Scientist: The target is an ASCH domain-containing protein from unclassified Chloroflexota: MSEAIVLAISAENAEAILSGERDRDHRRFPPKKLPARAYLAVVGTGSVIGECHLGEPERNTAKGWALPVTKPRRYRTPRPVTDYGLARIPRSFRYVEEG

The starting minibinder is: HREFRRLKAEATEFLDQFGGSYEDFVRFARRNGRRRARSGADVLAGFYRANGLAAWAEAFEEEEYEGDDSAIDREFNRQIRRVFNRLVRFILAQ

In silico complex, binder last:
Amino acid sequence: MSEAIVLAISAENAEAILSGERDRDHRRFPPKKLPARAYLAVVGTGSVIGECHLGEPERNTAKGWALPVTKPRRYRTPRPVTDYGLARIPRSFRYVEEG
Amino acid sequence: HREFRRLKAEATEFLDQFGGSYEDFVRFARRNGRRRARSGADVLAGFYRANGLAAWAEAFEEEEYEGDDSAIDREFNRQIRRVFNRLVRFILAQ
Repeated sequence: MSEAIVLAISAENAEAILSGERDRDHRRFPPKKLPARAYLAVVGTGSVIGECHLGEPERNTAKGWALPVTKPRRYRTPRPVTDYGLARIPRSFRYVEEG
Repeated sequence: HREFRRLKAEATEFLDQFGGSYEDFVRFARRNGRRRARSGADVLAGFYRANGLAAWAEAFEEEEYEGDDSAIDREFNRQIRRVFNRLVRFILAQ
């Protein structure tokens, strides 16, 4: 009984997170149910290329909200977003059942 | 009728993602949405302020944004504004 998040993200920012170059994801509308596992769904590809954990949002006036990122994990093989019960990459994010 | 059902479904999905209730929003909109200068998007922001989520309302209203994926945020914001602007018109017409 735990919910995870499928998070819409650009390839560039997903790569920065998965490489460890970036430990924050900044967005205008943070999910309310945090902390949570997040699956990084790359816009334009229909694929989830890895996962991380998102922490409690920190207000960042210039960038909306900063979501702390930990435990980045790149998948060996990208997974289609349909494996998570979604027909397409969500507009920003969507709660899904974890595993 | 068809358009209203679509807008209701989209708004319900959005509110559920952020922990809101469609029924609570409708009640709020009927109480507060008849003020002349308020768009449906403004009513939504007011709804979040009334529920202790002022920081969310501020982020929703922000015009300049330097986030990591501003195109994703801009499109999402536009879609939500369009949905709620049209939905409130239906709610208040009843």

All structures and effects here are computed predictions, with no binding measurements behind them.

What comes of changing the binder's glutamate 58 to arginine, tyrosine 65 to serine and glutamate 66 to phenylalanine?

Colleague: The variant is predicted to be neutral, so the start remains our reference, the design to beat. Position 58 loses its salt bridge to target Arg59, and position 65 its hydrogen bonds to the target backbone. Phe66 settles against target Arg28, perhaps compensating.

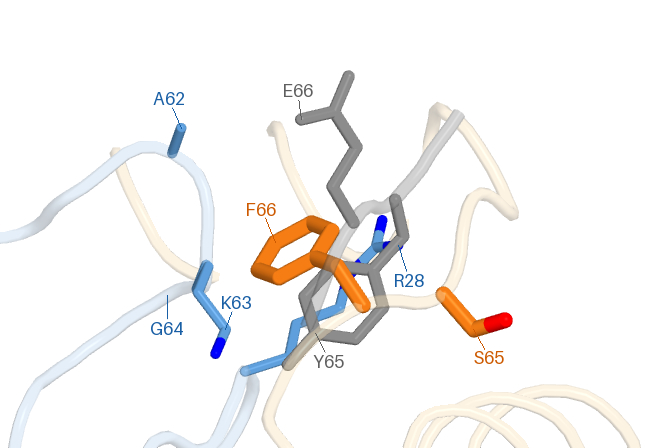
Tyrosine 65 to serine and glutamate 66 to phenylalanine are overlaid near target Arg28 and Lys63, with old side chains gray, new ones orange and the target blue. These views use one predicted model apiece and draw its polar contacts as dashes; only those that persist from model to model count as bonds in the text.

Scientist: And glutamine 17 to asparagine, aspartate 68 to threonine and phenylalanine 76 to isoleucine?

Colleague: These are predicted to be tolerated, without gain, and aren't kept. Thr68 gives up the salt bridge to target Arg22 but still hydrogen-bonds to target His26. Asn17 stays against target Phe93, while Ile76 loses target Phe29.

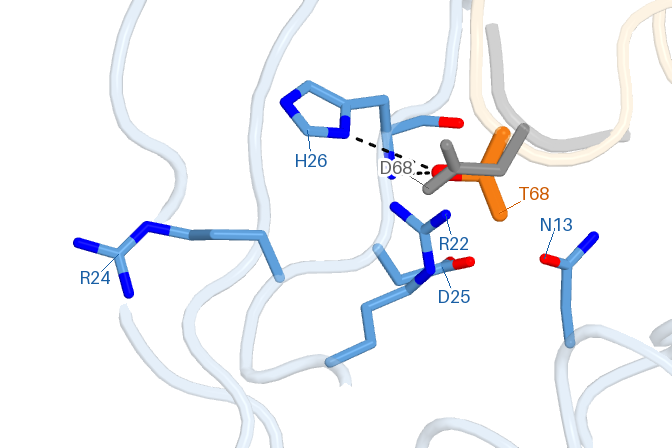
Aspartate 68 to threonine is shown with target Asn13, Arg22 and His26.

Scientist: What about isoleucine 80 to methionine?

Colleague: That is predicted to improve binding greatly, and becomes the reference. Ile80 has no lasting contact, whereas the longer, flexible methionine reaches target Phe29, plausibly covering its hydrophobic ring. The binder also shifts, bringing its Phe14, Leu53 and Trp56 against target Arg91, Lys32 and Phe93, respectively.

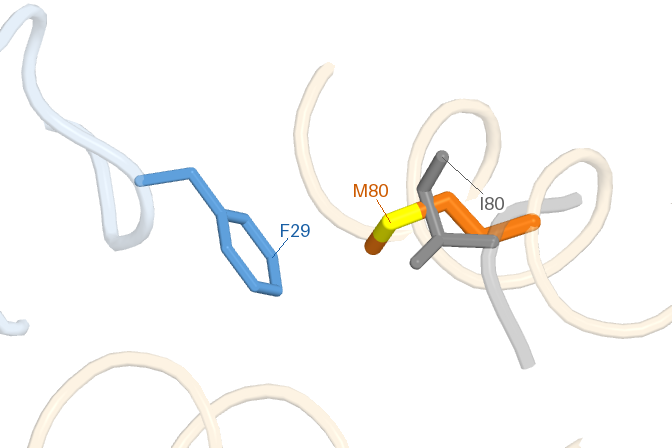
Isoleucine 80 to methionine appears beside target Phe29.

Scientist: Phenylalanine 18 to alanine, tyrosine 65 to phenylalanine and phenylalanine 76 to leucine?

Colleague: Together they are computed to be highly favorable, and all join the reference. Leu76 keeps target Phe29 but releases target Arg91 and Ser92, Phe65 stays on target Arg28, and position 18 remains marginal. Binder Ala55 now meets target Pro30, and binder Glu58 pairs with target Arg59. Smaller side chains may let the binder seat better, though no single change can be credited.

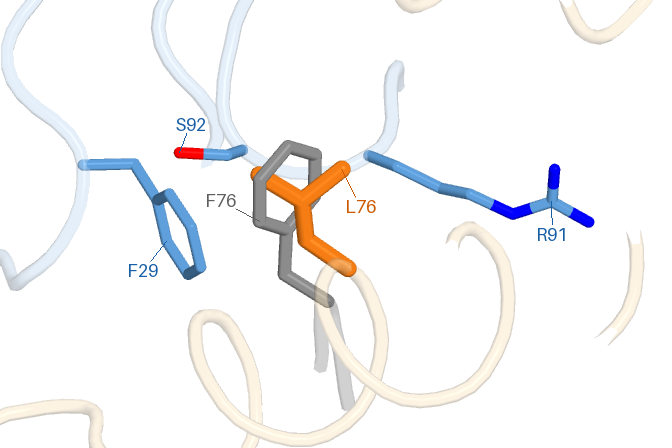
Phenylalanine 76 to leucine is drawn with target Phe29, Arg91 and Ser92.

Scientist: How does glutamate 10 to isoleucine fare?

Colleague: It is expected to hurt badly. Glu10 only grazes target Arg91, and isoleucine has no stable partner, so direct contacts explain little. Removing the charge may unsettle the first helix, whose Phe14 and Gln17 lose their hold on that arginine.

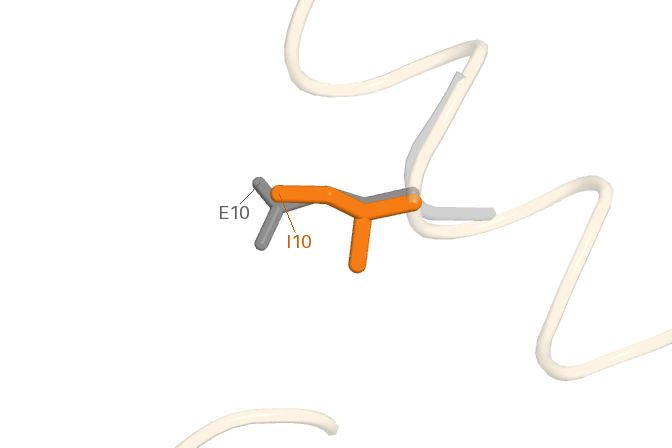
Glutamate 10 to isoleucine is overlaid, with no target residue close enough to draw.

Scientist: And alanine 59 to glutamate?

Colleague: It is predicted to impair binding. Glutamate retains alanine's packing against target Arg28 and Phe29 and adds salt bridges to target Arg28 and Arg59, but binder Ala55 leaves target Pro30. Accommodating a larger, charged group may cost more than the bridges repay.

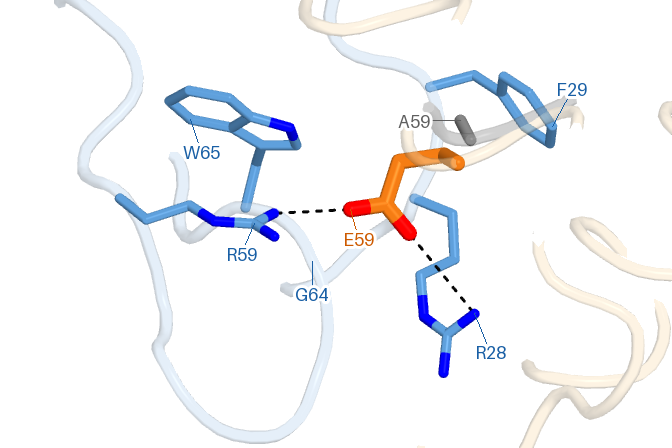
Alanine 59 to glutamate sits among target Arg28, Phe29, Arg59 and Trp65.

Scientist: Tryptophan 56 to valine?

Colleague: That is predicted to be severely deleterious. Tryptophan lies against target Phe29, Pro30 and Phe93 and hydrogen-bonds to the proline's backbone. Valine, much shorter and lacking a side-chain donor, sustains none of this.

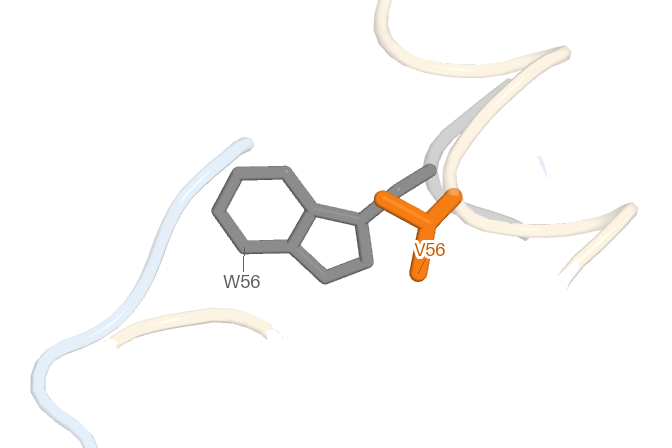
Tryptophan 56 to valine is overlaid, with no target residue within drawing range.

Scientist: What of leucine 53 to tryptophan, glutamate 66 to aspartate and aspartate 68 to tyrosine?

Colleague: The combination is computed to be very unfavorable. Position 53 still meets target Lys32 and position 66 stays peripheral, while Tyr68 trades the salt bridge with target Arg22 for packing. Lost charge or added bulk could be responsible.

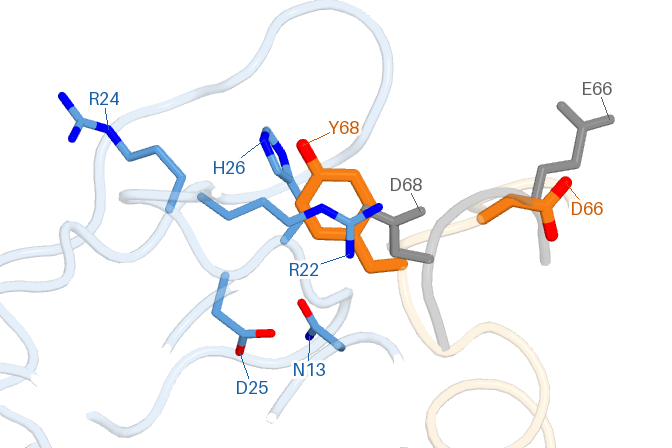
Aspartate 68 to tyrosine and glutamate 66 to aspartate appear with target Asn13, Arg22 and His26.

Scientist: Tryptophan 56 to valine, glutamate 64 to aspartate and isoleucine 72 to glutamate?

Colleague: This variant is predicted to be very damaging, and cannot be placed reliably on the target. Val56 is already costly alone, and a charge probably suits position 72 poorly, since isoleucine there nestles against target Ala8, Ile9, Val43 and Ser92.

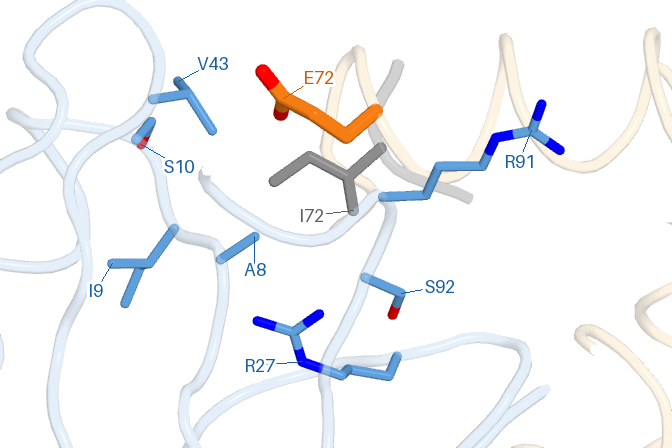
Isoleucine 72 to glutamate is shown near target Ala8, Ile9 and Val43.

Scientist: How about glutamine 17 to asparagine, glutamate 58 to aspartate and glutamate 66 to asparagine?

Colleague: They are expected to hurt considerably. The shorter Asn17 loses a hydrogen bond to target Arg91's backbone, and Asp58 no longer pairs with target Arg59, while position 66 remains marginal. Reach may matter here, although the starting design tolerates variants carrying Asn17 or lacking that bridge.

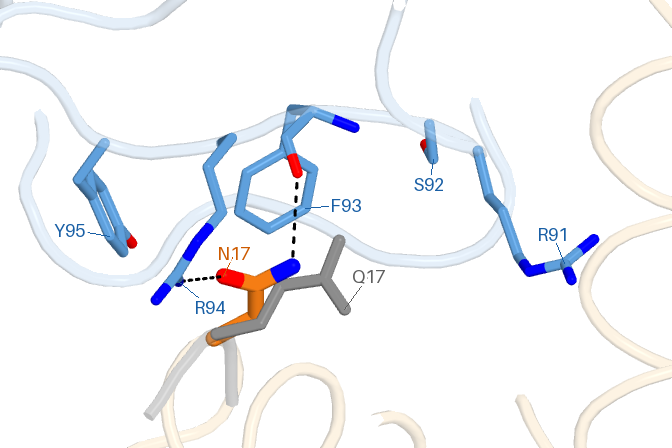
Glutamine 17 to asparagine lies alongside target Arg91, Phe93 and Arg94.

Scientist: Leucine 53 to lysine, alanine 55 to serine and leucine 76 to serine?

Colleague: These are predicted to impair binding sharply. The three positions lose their packing against target Lys32, Pro30 and Phe29, respectively. Polar replacements probably cover these surfaces poorly, and the new lysine may repel the target's.

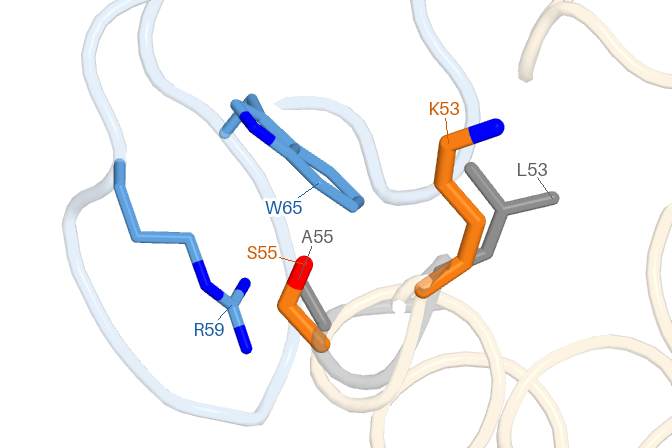
Alanine 55 to serine and leucine 53 to lysine are overlaid, with target Arg59 and Trp65.

Scientist: And glycine 19 to tryptophan, alanine 59 to tryptophan and aspartate 69 to methionine?

Colleague: The set is predicted to be strongly deleterious, leaving no trustworthy binding arrangement. Methionine cannot reproduce Asp69's hydrogen bonds to target Ser10 and Asn13, and Trp59 may crowd target Arg28 and Phe29, but the causes can't be separated.

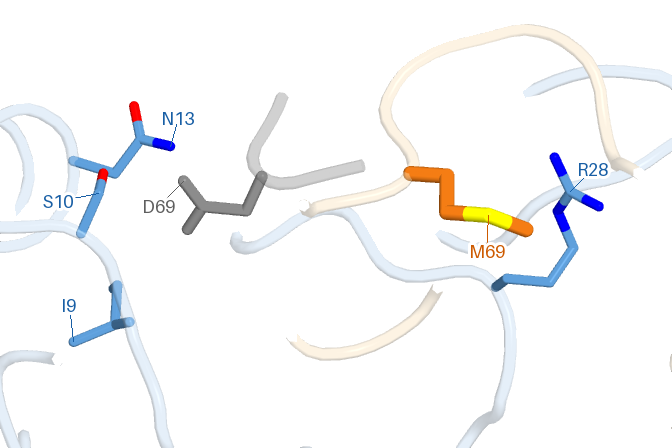
Aspartate 69 to methionine is superimposed on the reference near target Ser10 and Asn13.

Scientist: Alanine 55 to valine, tryptophan 56 to methionine and isoleucine 72 to glutamine?

Colleague: They are computed to be highly unfavorable, and the binder's placement becomes uncertain. Losing the ring against target Phe29 and Phe93 while putting an amide by target Ile9 and Val43 plausibly weakens two hydrophobic anchors at once.

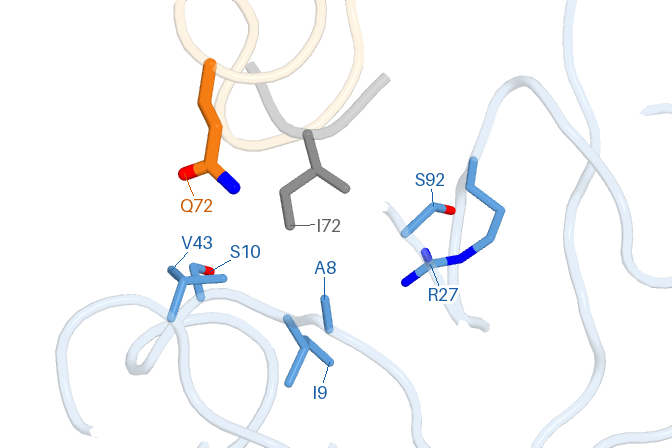
Isoleucine 72 to glutamine is superimposed on the reference beside target Ile9 and Val43.

Scientist: What about aspartate 68 to tyrosine, glutamate 75 to tryptophan and methionine 80 to tyrosine?

Colleague: That is expected to hurt greatly, and the modelled complex is too uncertain to interpret. The changes remove acids near target Arg22 and Arg91, plus the methionine on target Phe29. Any of these losses might contribute.

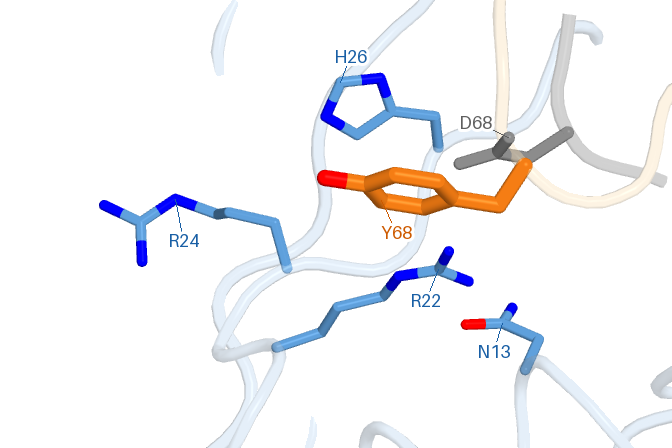
Aspartate 68 to tyrosine is drawn near target Asn13, Arg22 and His26.

Scientist: Glutamate 13 to aspartate?

Colleague: It is predicted to be neutral, so the reference stands. Either acid forms a salt bridge with target Arg94, suggesting that length matters little here.

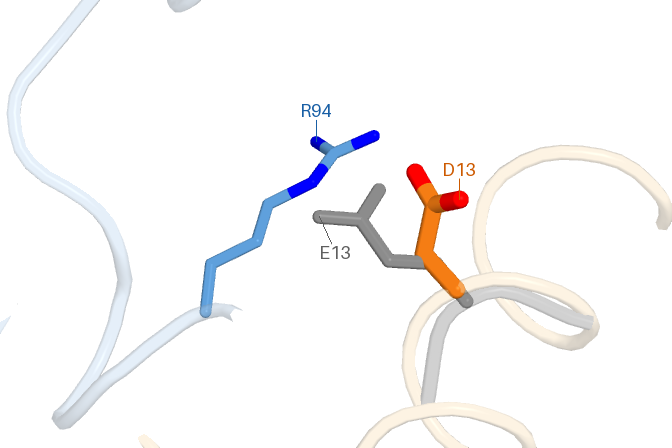
Glutamate 13 to aspartate appears beside target Arg94.

Scientist: And aspartate 68 to isoleucine, isoleucine 72 to alanine and glutamine 79 to isoleucine?

Colleague: These are predicted to be severely damaging. Ala72 loses the patch around target Ile9 and Val43, probably leaving a gap, and Ile68 cannot form a salt bridge with target Arg22. Position 79 still rests against target Arg91.

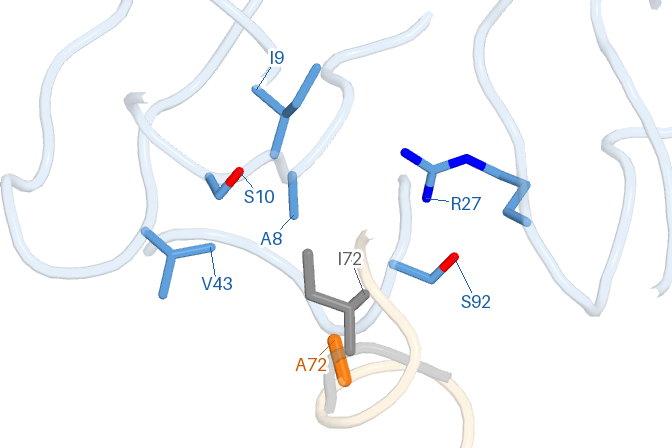
Isoleucine 72 to alanine is shown with target Ala8, Ile9 and Val43.

Scientist: Tryptophan 56 to methionine, glutamate 58 to aspartate and aspartate 68 to valine?

Colleague: The variant is predicted to impair binding greatly. On the target, Met56 retains Phe29 but misses Pro30 and Phe93, and the bridges to Arg59 and Arg22 disappear. A slender chain seems a poor substitute for the broad ring, though that change isn't isolated.

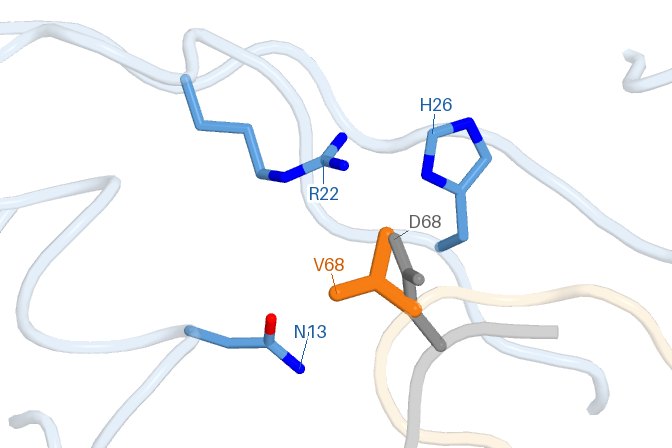
Aspartate 68 to valine sits near target Asn13, Arg22 and His26.

Scientist: How about phenylalanine 60 to methionine, aspartate 73 to tryptophan and leucine 76 to tyrosine?

Colleague: They are computed to be very unfavorable. All three new side chains touch target Phe29, but position 73 loses its hydrogen bond to target Arg28's backbone. Tyr76 also spreads onto target Arg91 and Ser92, as the earlier phenylalanine does, so crowding may contribute.

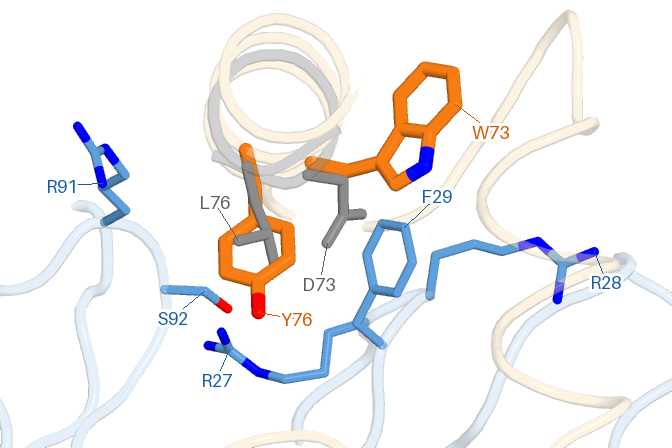
Aspartate 73 to tryptophan and leucine 76 to tyrosine appear with target Arg28, Phe29 and Arg91.

Scientist: Which design comes out best?

Colleague: The one carrying Ala18, Phe65, Leu76 and Met80, predicted to bind far better than the start: HREFRRLKAEATEFLDQAGGSYEDFVRFARRNGRRRARSGADVLAGFYRANGLAAWAEAFEEEEFEGDDSAIDRELNRQMRRVFNRLVRFILAQ

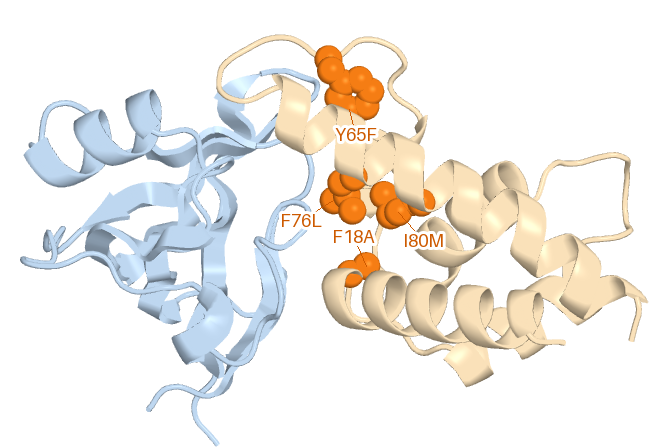
The whole complex shows the target pale blue, the binder pale orange and side chains differing from the start as orange spheres.

Scientist: So what does this target want from a binder?

Colleague: The predictions favor well-fitted hydrophobic contacts around target Phe29, most clearly from binder Met80 and Trp56, whose ring also spans target Pro30 and Phe93. Combined changes suggest keeping leucine at binder position 76, and isoleucine at 72 for the patch around target Ile9 and Val43.

Around that core, they favor acids facing the target's arginines: Glu10 near Arg91, either acid at 13 for Arg94 and, less certainly, Glu58 for Arg59 and Asp68 for Arg22. Binder Gln17, Asp69 and Asp73 supply hydrogen bonds to the target backbone, and position 59 appears best left small.

They argue against shrinking Trp56, making the hydrophobic anchors polar, or adding bulk or charge merely to gain contacts.